# Mutating an antibody Fv against a Bartonella helix-turn-helix protein

Our target was an HTH cro/C1-type domain-containing protein from Bartonella.

Here is its sequence: MQTKNPHFIDILIGKKIRYRRISMGFSQKELGNFLGVSFQQIQKYEKGFNRVSAKCLLEIAQKLEVPISFFYEDLLTADVSTKDNPSHYDQDAYSEKEHALLKNFRELKPKKQKAIFWLISD

And here is the starting Fv, numbered sequentially along each chain: VH: EVQLVQSGAEVKKPGSSVKVSCKASGYTFSDHIISWVRQAPGQGLEWMGEIFIFDDFIYYAQKFQGRVTITADESTSTAYMELSSLRSEDTAVYYCARRGSDSDDAVTYWGQGTLVTVSS VL: NFMLTQPHSVSESPGKTVTISCTRSSGNIGQFHVQWYQQRPGSAPTTVIYRNDERPSGVPDRFSGSIDSSSNSASLTISGLKTEDEADYYCQSPPSGKPTVVFGGGTKLTVL

This is the structural model for those sequences.
Amino acid sequence: MQTKNPHFIDILIGKKIRYRRISMGFSQKELGNFLGVSFQQIQKYEKGFNRVSAKCLLEIAQKLEVPISFFYEDLLTADVSTKDNPSHYDQDAYSEKEHALLKNFRELKPKKQKAIFWLISD
Amino acid sequence: EVQLVQSGAEVKKPGSSVKVSCKASGYTFSDHIISWVRQAPGQGLEWMGEIFIFDDFIYYAQKFQGRVTITADESTSTAYMELSSLRSEDTAVYYCARRGSDSDDAVTYWGQGTLVTVSS
Amino acid sequence: NFMLTQPHSVSESPGKTVTISCTRSSGNIGQFHVQWYQQRPGSAPTTVIYRNDERPSGVPDRFSGSIDSSSNSASLTISGLKTEDEADYYCQSPPSGKPTVVFGGGTKLTVL
């Protein structure tokens, strides 16, 4: 069994850190000060150049007030990070990218569907 | 200077759609969040959704899910909000707002607003 | 359901000081940044306070913001009130768990 591209996962985590930090109005310097690292290290985390340790990611999740699953939600269909937000009381909602992905996937021939499934799994 | 310039006022019939544009300048468009907020006459501010341009992360308020579409065009530094199946209750001023920052300046900047009137 | 609660209206005389509260219904207000927006009649909102207590360039220093963890609230304080301060004021802070935006219900400030 092979893991997904580790660089891809680090990039995804970095993008989610950046989005939530900006959404909360924190500068990279403020987040770095909380974590005891430079703002340049925060930049590297956010661009996926440096892997965020599990301990550091937990601290980031706590400071930014998100469950750890938030950083992985675009890879997994976990509902936990979405259940306690008012936008989730009625229905599960998918992003526009998720809707387009599902539609395009369903239109593929079975061989290509299988190939994509193996690319994004385990 | 950060500026958000929105398209002009529109009058629409019930059941139709409206697409409001928001042209941004004075900052790196892809690095920020554009939120859409509306205000019905005499009412408060109501968040509709937002897009983080950098990664095309798009989130909608549940009330508008299925009726609102938020997009952006990086080549023109313009964000769009389209609201479909319009009702008279959708009569409001629609604002775009740039919020968040990679810098120490986390000030929210607002567009001038776009009045959308939905009438028979 | 997450809410930011503001008084519906406040009034005070020119030259005096007013405080507008914003109470967070869940989570610790000190863990989030609170923004304050001023909206004069017929105009778009503008930011008067961000990151709890910072003023954008051009906002007079008679506007100040504060956080009170014991009451789980933020406050906008306007000293030396001027008639031009008559406006609606909104607080804003994100909810826990989701990258969304929640506004307070707004406070109408009347300067008598």

Keep in mind that every structure and binding effect here was predicted by computer, and none was measured.

## 1. Heavy-chain F57->K and G100->F

Together, heavy-chain F57->K and G100->F likely made a looser binder than the parent, meaning our best design so far. In CDR-H2, F57 had rested against target K15, K16 and Y19, while G100 in CDR-H3 had grazed target I22. The variant could not be placed reliably, so we have no new contacts to explain the loss.

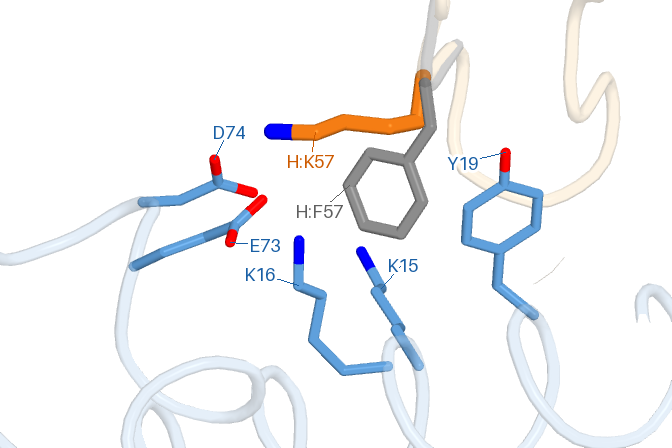
Heavy-chain F57->K, overlaid on the parent's pose near target K15, K16 and Y19, with the old side chain gray, the new one orange and target residues blue. Throughout, dashed lines are the polar contacts of just the one model drawn; the discussion ignores those that don't recur across predictions.

## 2. Light-chain T100->W

The light-chain T100->W variant's predicted affinity was about the same as the parent's. Threonine and tryptophan alike only brushed target R20 from this CDR-L3 position, so the extra bulk apparently found nothing to hold. The parent stayed.

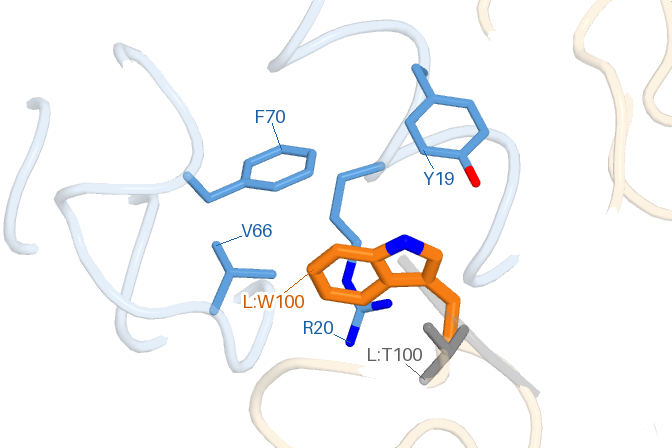
Light-chain T100->W near target Y19, R20 and F70, with the parent overlaid on the new pose.

## 3. Heavy-chain F52->V

The model said heavy-chain F52->V left binding roughly intact. The CDR-H2 ring had covered target R18, Y19 and I22, whereas valine reached only Y19. The pose shifted and other contacts lapsed, but heavy-chain E50 settled against target Y19, perhaps compensating. The mutation was not kept.

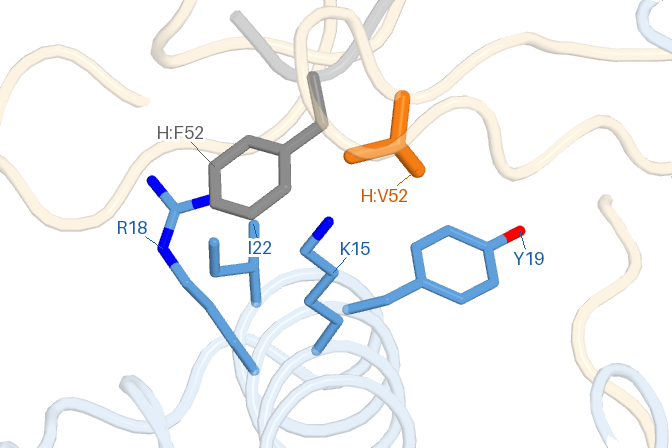
Heavy-chain F52->V beside target R18, Y19 and I22.

## 4. Heavy-chain A106->W

Heavy-chain A106->W was classified, by prediction, as strongly affinity-enhancing. Alanine in CDR-H3 had made no lasting contact. Tryptophan spread across target I22, G25, F26 and S27, where a helix runs into a loop, and light-chain H33 gained a hydrogen bond to the backbone of target M24. Presumably the broad ring buried surface that a methyl group could not reach. This variant became the parent.

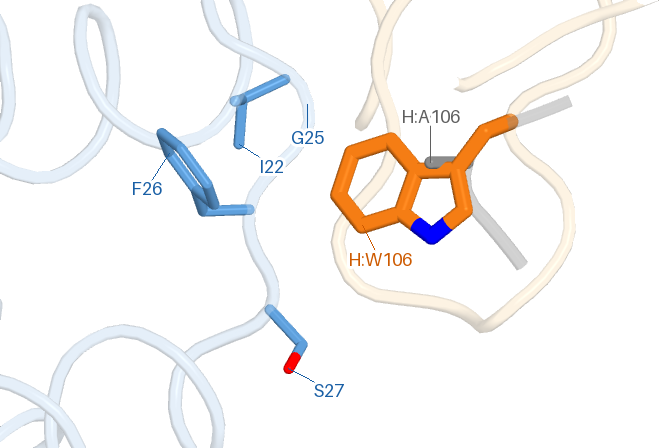
Heavy-chain A106->W with target I22, G25, F26 and S27.

## 5. Heavy-chain E50->W

Heavy-chain E50->W was predicted to loosen binding and was dropped. The CDR-H2 glutamate had hydrogen-bonded to target Y19, whereas tryptophan leaned on target S23. The pose moved, and heavy-chain I33 lost its contacts with both residues. The ring probably cost a useful polar interaction and crowded its neighbor.

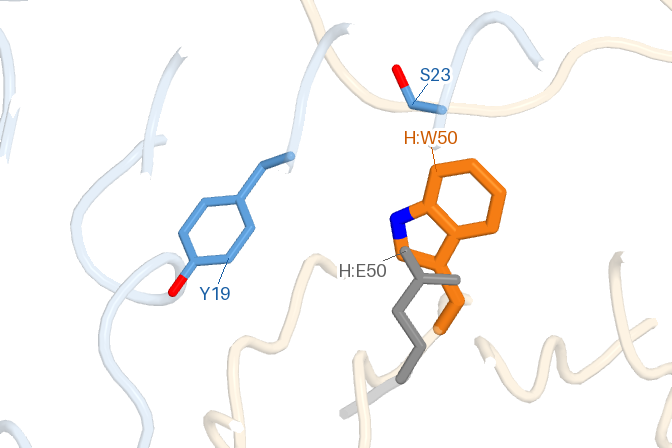
Heavy-chain E50->W beside target Y19 and S23.

## 6. Light-chain P95->L and G97->T

With light-chain P95->L and G97->T, computed affinity was lower, so the parent stood. The contacts of these CDR-L3 residues don't tell us why: position 95 still skimmed target R20, and 97 kept its backbone hydrogen bond with target E65. Proline and glycine may have favored a useful loop shape.

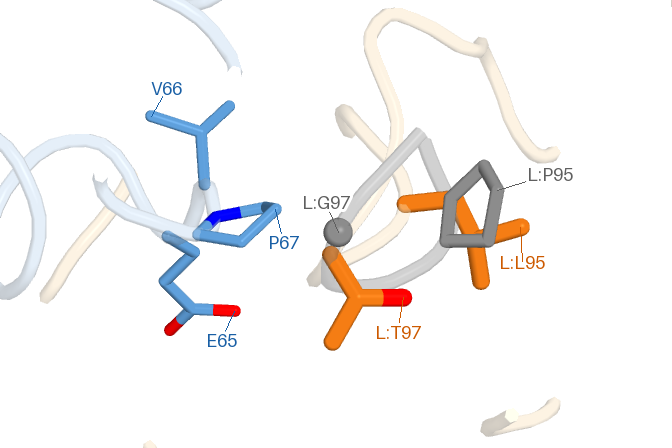
Light-chain G97->T and P95->L near target E65, V66 and P67.

## 7. Heavy-chain F54->V and light-chain Q31->S

The model said heavy-chain F54->V with light-chain Q31->S greatly strengthened the interface. In CDR-H2, phenylalanine had hardly reached target R18, while the valine's backbone hydrogen-bonded to target K111. In CDR-L1, glutamine had lain against target E65, while serine only grazed M24, F26 and E65.

Elsewhere, heavy-chain D31 gained a salt bridge to target R18, and heavy-chain Y59 a hydrogen bond to target E73. Smaller side chains may have let the Fv seat better, though we cannot credit either mutation alone. Both were carried forward.

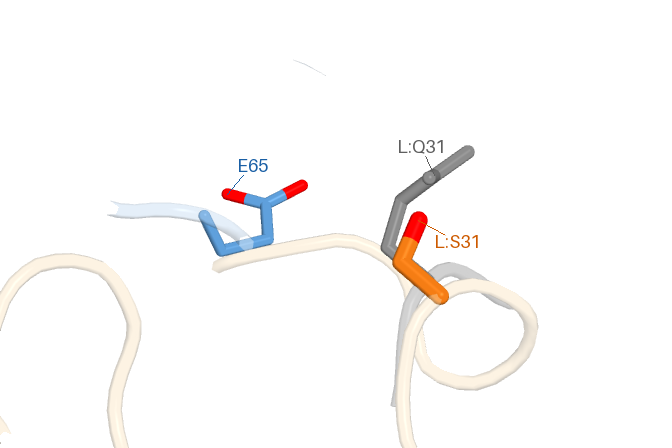
Light-chain Q31->S beside target E65.

## 8. Heavy-chain G100->D and light-chain P99->G

Heavy-chain G100->D with light-chain P99->G came out as affinity-reducing in the prediction. Aspartate, like glycine, scarcely met target I22. The CDR-L3 proline, however, had nestled against target Y19 and F70, and its replacement held neither. Losing that rigid, nonpolar ring is a plausible cause, although it was not tested alone. Neither mutation was kept.

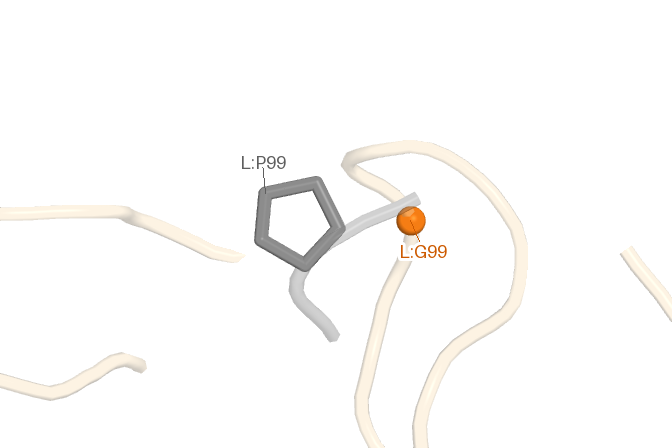
Light-chain P99->G, with the parent overlaid on the new pose and no target residue close enough to draw.

## 9. Light-chain R51->H

Light-chain R51->H left the modelled binder neither tighter nor looser, and the parent remained. Histidine gave up this CDR-L2 position's salt bridge to target E30, but kept the hydrogen bond to the backbone of target G25 and pressed against that residue. Either the bridge mattered little or the packing offset it.

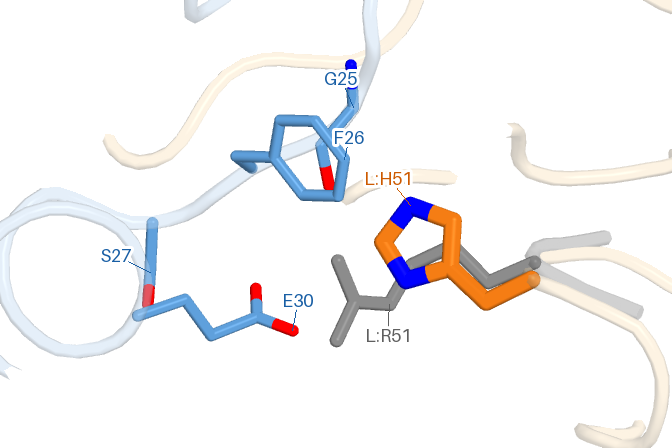
Light-chain R51->H near target G25 and E30.

## 10. Heavy-chain F57->Y

The heavy-chain F57->Y variant's expected affinity roughly matched the parent's. Tyrosine preserved the contacts with target K15, K16 and Y19 and added a hydrogen bond to D74. That bond may merely have replaced bonds to water. The mutation was not adopted.

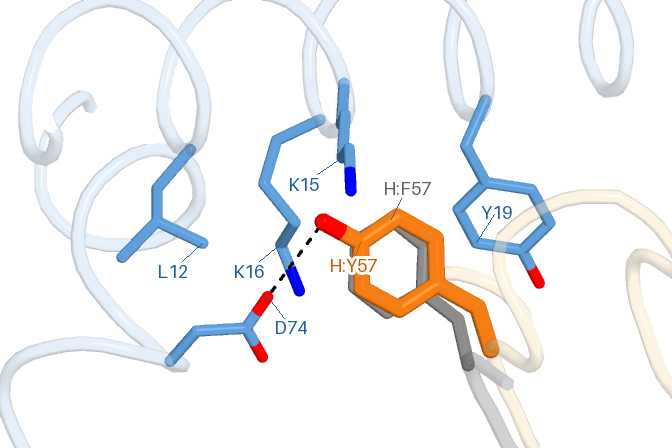
Heavy-chain F57->Y among target K15, K16, Y19 and D74.

## 11. Light-chain R51->E and S96->R

According to the model, light-chain R51->E with S96->R left the interface about as strong. Position 51 lost its bonds to target G25 and E30, while position 96 in CDR-L3 exchanged a hydrogen bond with target E65 for a salt bridge. The pose shifted, and gains and losses may have cancelled. The parent was retained.

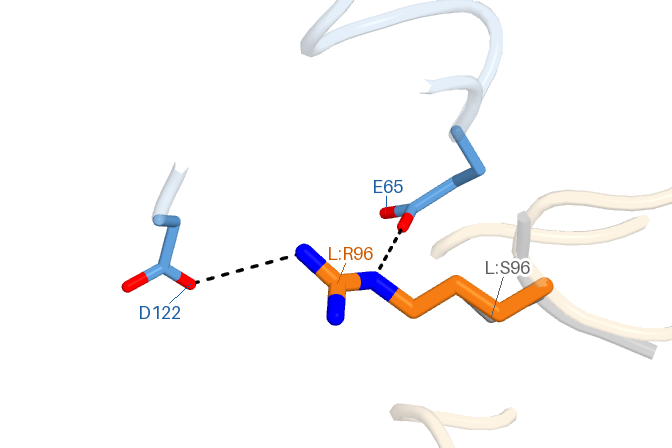
Light-chain S96->R with target E65 and D122.

## 12. Heavy-chain I33->T and Y59->F

Heavy-chain I33->T with Y59->F was predicted to be strongly affinity-reducing. In CDR-H1, isoleucine had sat against target Y19 and S23, and threonine made no stable contact. In CDR-H2, phenylalanine still met target Y19 but lacked the hydroxyl that had bonded to K16 and E73. Either loss could have mattered, and both mutations were discarded.

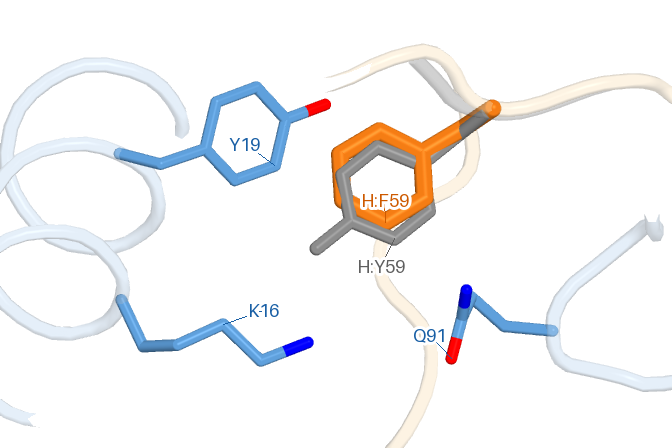
Heavy-chain Y59->F near target K16 and Y19, with the parent overlaid on the new pose.

## 13. Heavy-chain I53->L

Heavy-chain I53->L made a looser binder in the prediction and was not kept. Isoleucine had only brushed target K111, and leucine held nothing steadily. Yet the pose moved, breaking the salt bridges from heavy-chain D31 and D55 to target R18 and K15, respectively. The beta-branched isoleucine may have supported the shape of CDR-H2.

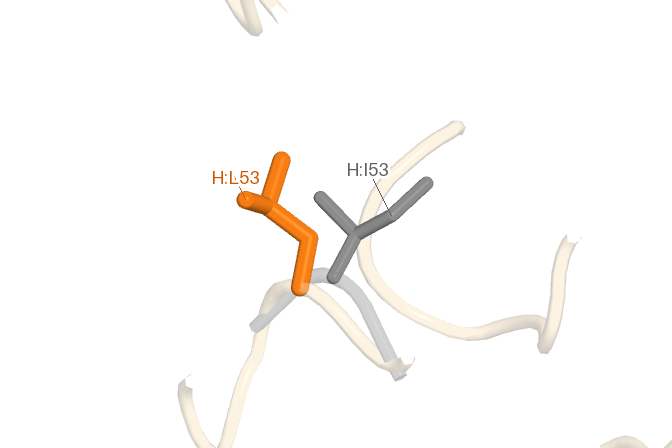
Heavy-chain I53->L, with the parent overlaid on the new pose and no target residue near enough to show.

## 14. Heavy-chain F57->V

For heavy-chain F57->V, computed affinity was higher than the parent's. Valine let go of target K15 and K16 but stayed on Y19, and heavy-chain D55 lost its salt bridge to target K15. Meanwhile heavy-chain I33, E50 and F52 gained packing against target I22, Y19 and R18, respectively. A compact nonpolar residue seemingly let its neighbors fit better than either aromatic ring had. This became the parent.

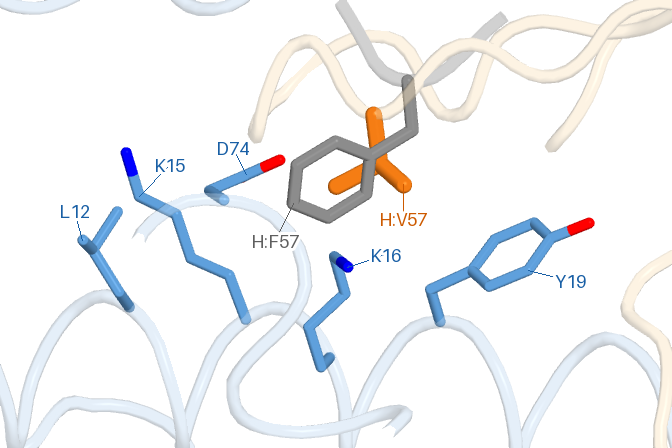
Heavy-chain F57->V near target K15, K16 and Y19.

## 15. Heavy-chain Y59->E

The model said heavy-chain Y59->E weakened the interface. Tyrosine had hydrogen-bonded to target K16 and E73 while lying against Y19 and F70. Glutamate kept Y19 and formed a salt bridge with K16, but lost F70 and put negative charge beside E73. A neutral hydroxyl probably suited this mixed-charge site better. Tyrosine stayed.

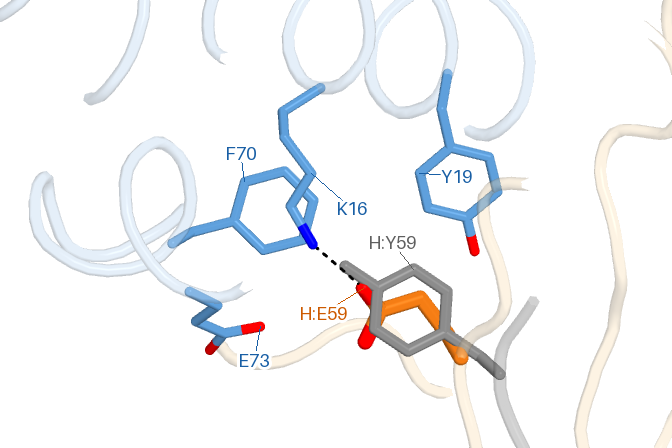
Heavy-chain Y59->E among target K16, Y19, F70 and E73.

## 16. Light-chain G97->Y

The predicted classification for light-chain G97->Y was affinity-reducing. Tyrosine reached target V66 and P67 but forfeited the backbone hydrogen bond with E65. Recall that the threonine-containing variant kept that bond and also fell behind, so glycine's conformational freedom may have mattered too. The parent was unchanged.

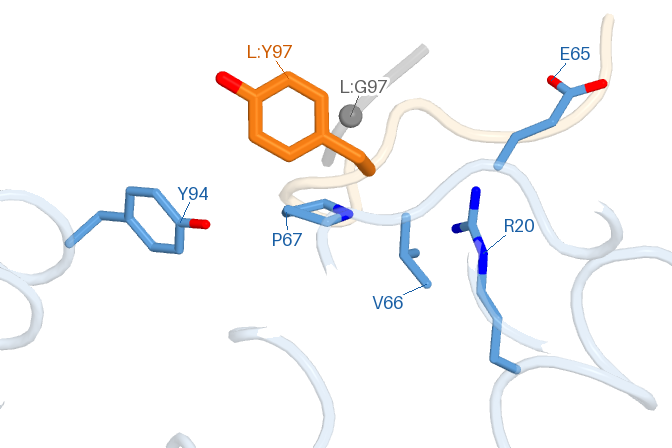
Light-chain G97->Y near target E65, V66 and P67, with the parent overlaid on the new pose.

## What this target wants from a binder

The best design carried heavy-chain F54->V, F57->V and A106->W with light-chain Q31->S, and was predicted to bind far better than the start.

Here is its sequence: VH: EVQLVQSGAEVKKPGSSVKVSCKASGYTFSDHIISWVRQAPGQGLEWMGEIFIVDDVIYYAQKFQGRVTITADESTSTAYMELSSLRSEDTAVYYCARRGSDSDDWVTYWGQGTLVTVSS VL: NFMLTQPHSVSESPGKTVTISCTRSSGNIGSFHVQWYQQRPGSAPTTVIYRNDERPSGVPDRFSGSIDSSSNSASLTISGLKTEDEADYYCQSPPSGKPTVVFGGGTKLTVL

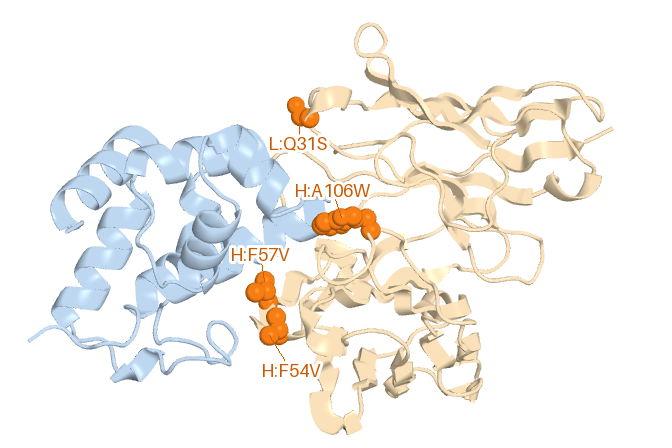
The whole final complex, with the target pale blue, the binder pale orange and side chains that differ from the start as orange spheres.

So what should you take away? The predictions favored a large aromatic at heavy-chain 106, covering target I22 and the G25 to S27 loop. Around target Y19, they favored a compact nonpolar residue at heavy-chain 57, a hydrogen-bonding glutamate at 50, and a tyrosine at 59 linking target K16 and E73. They also preferred glycine at light-chain 97, against the backbone of target E65, and isoleucine at heavy-chain 53.

On the weaker evidence of paired mutations, they favored nonpolar packing from heavy-chain I33 and light-chain P99, and smaller residues at heavy-chain 54 and light-chain 31. Heavy-chain 52 and light-chain 51 and 100 tolerated the changes tried.

Finally, the predictions argued against bulk at heavy-chain 50 or light-chain 97, and against negative charge beside target E73.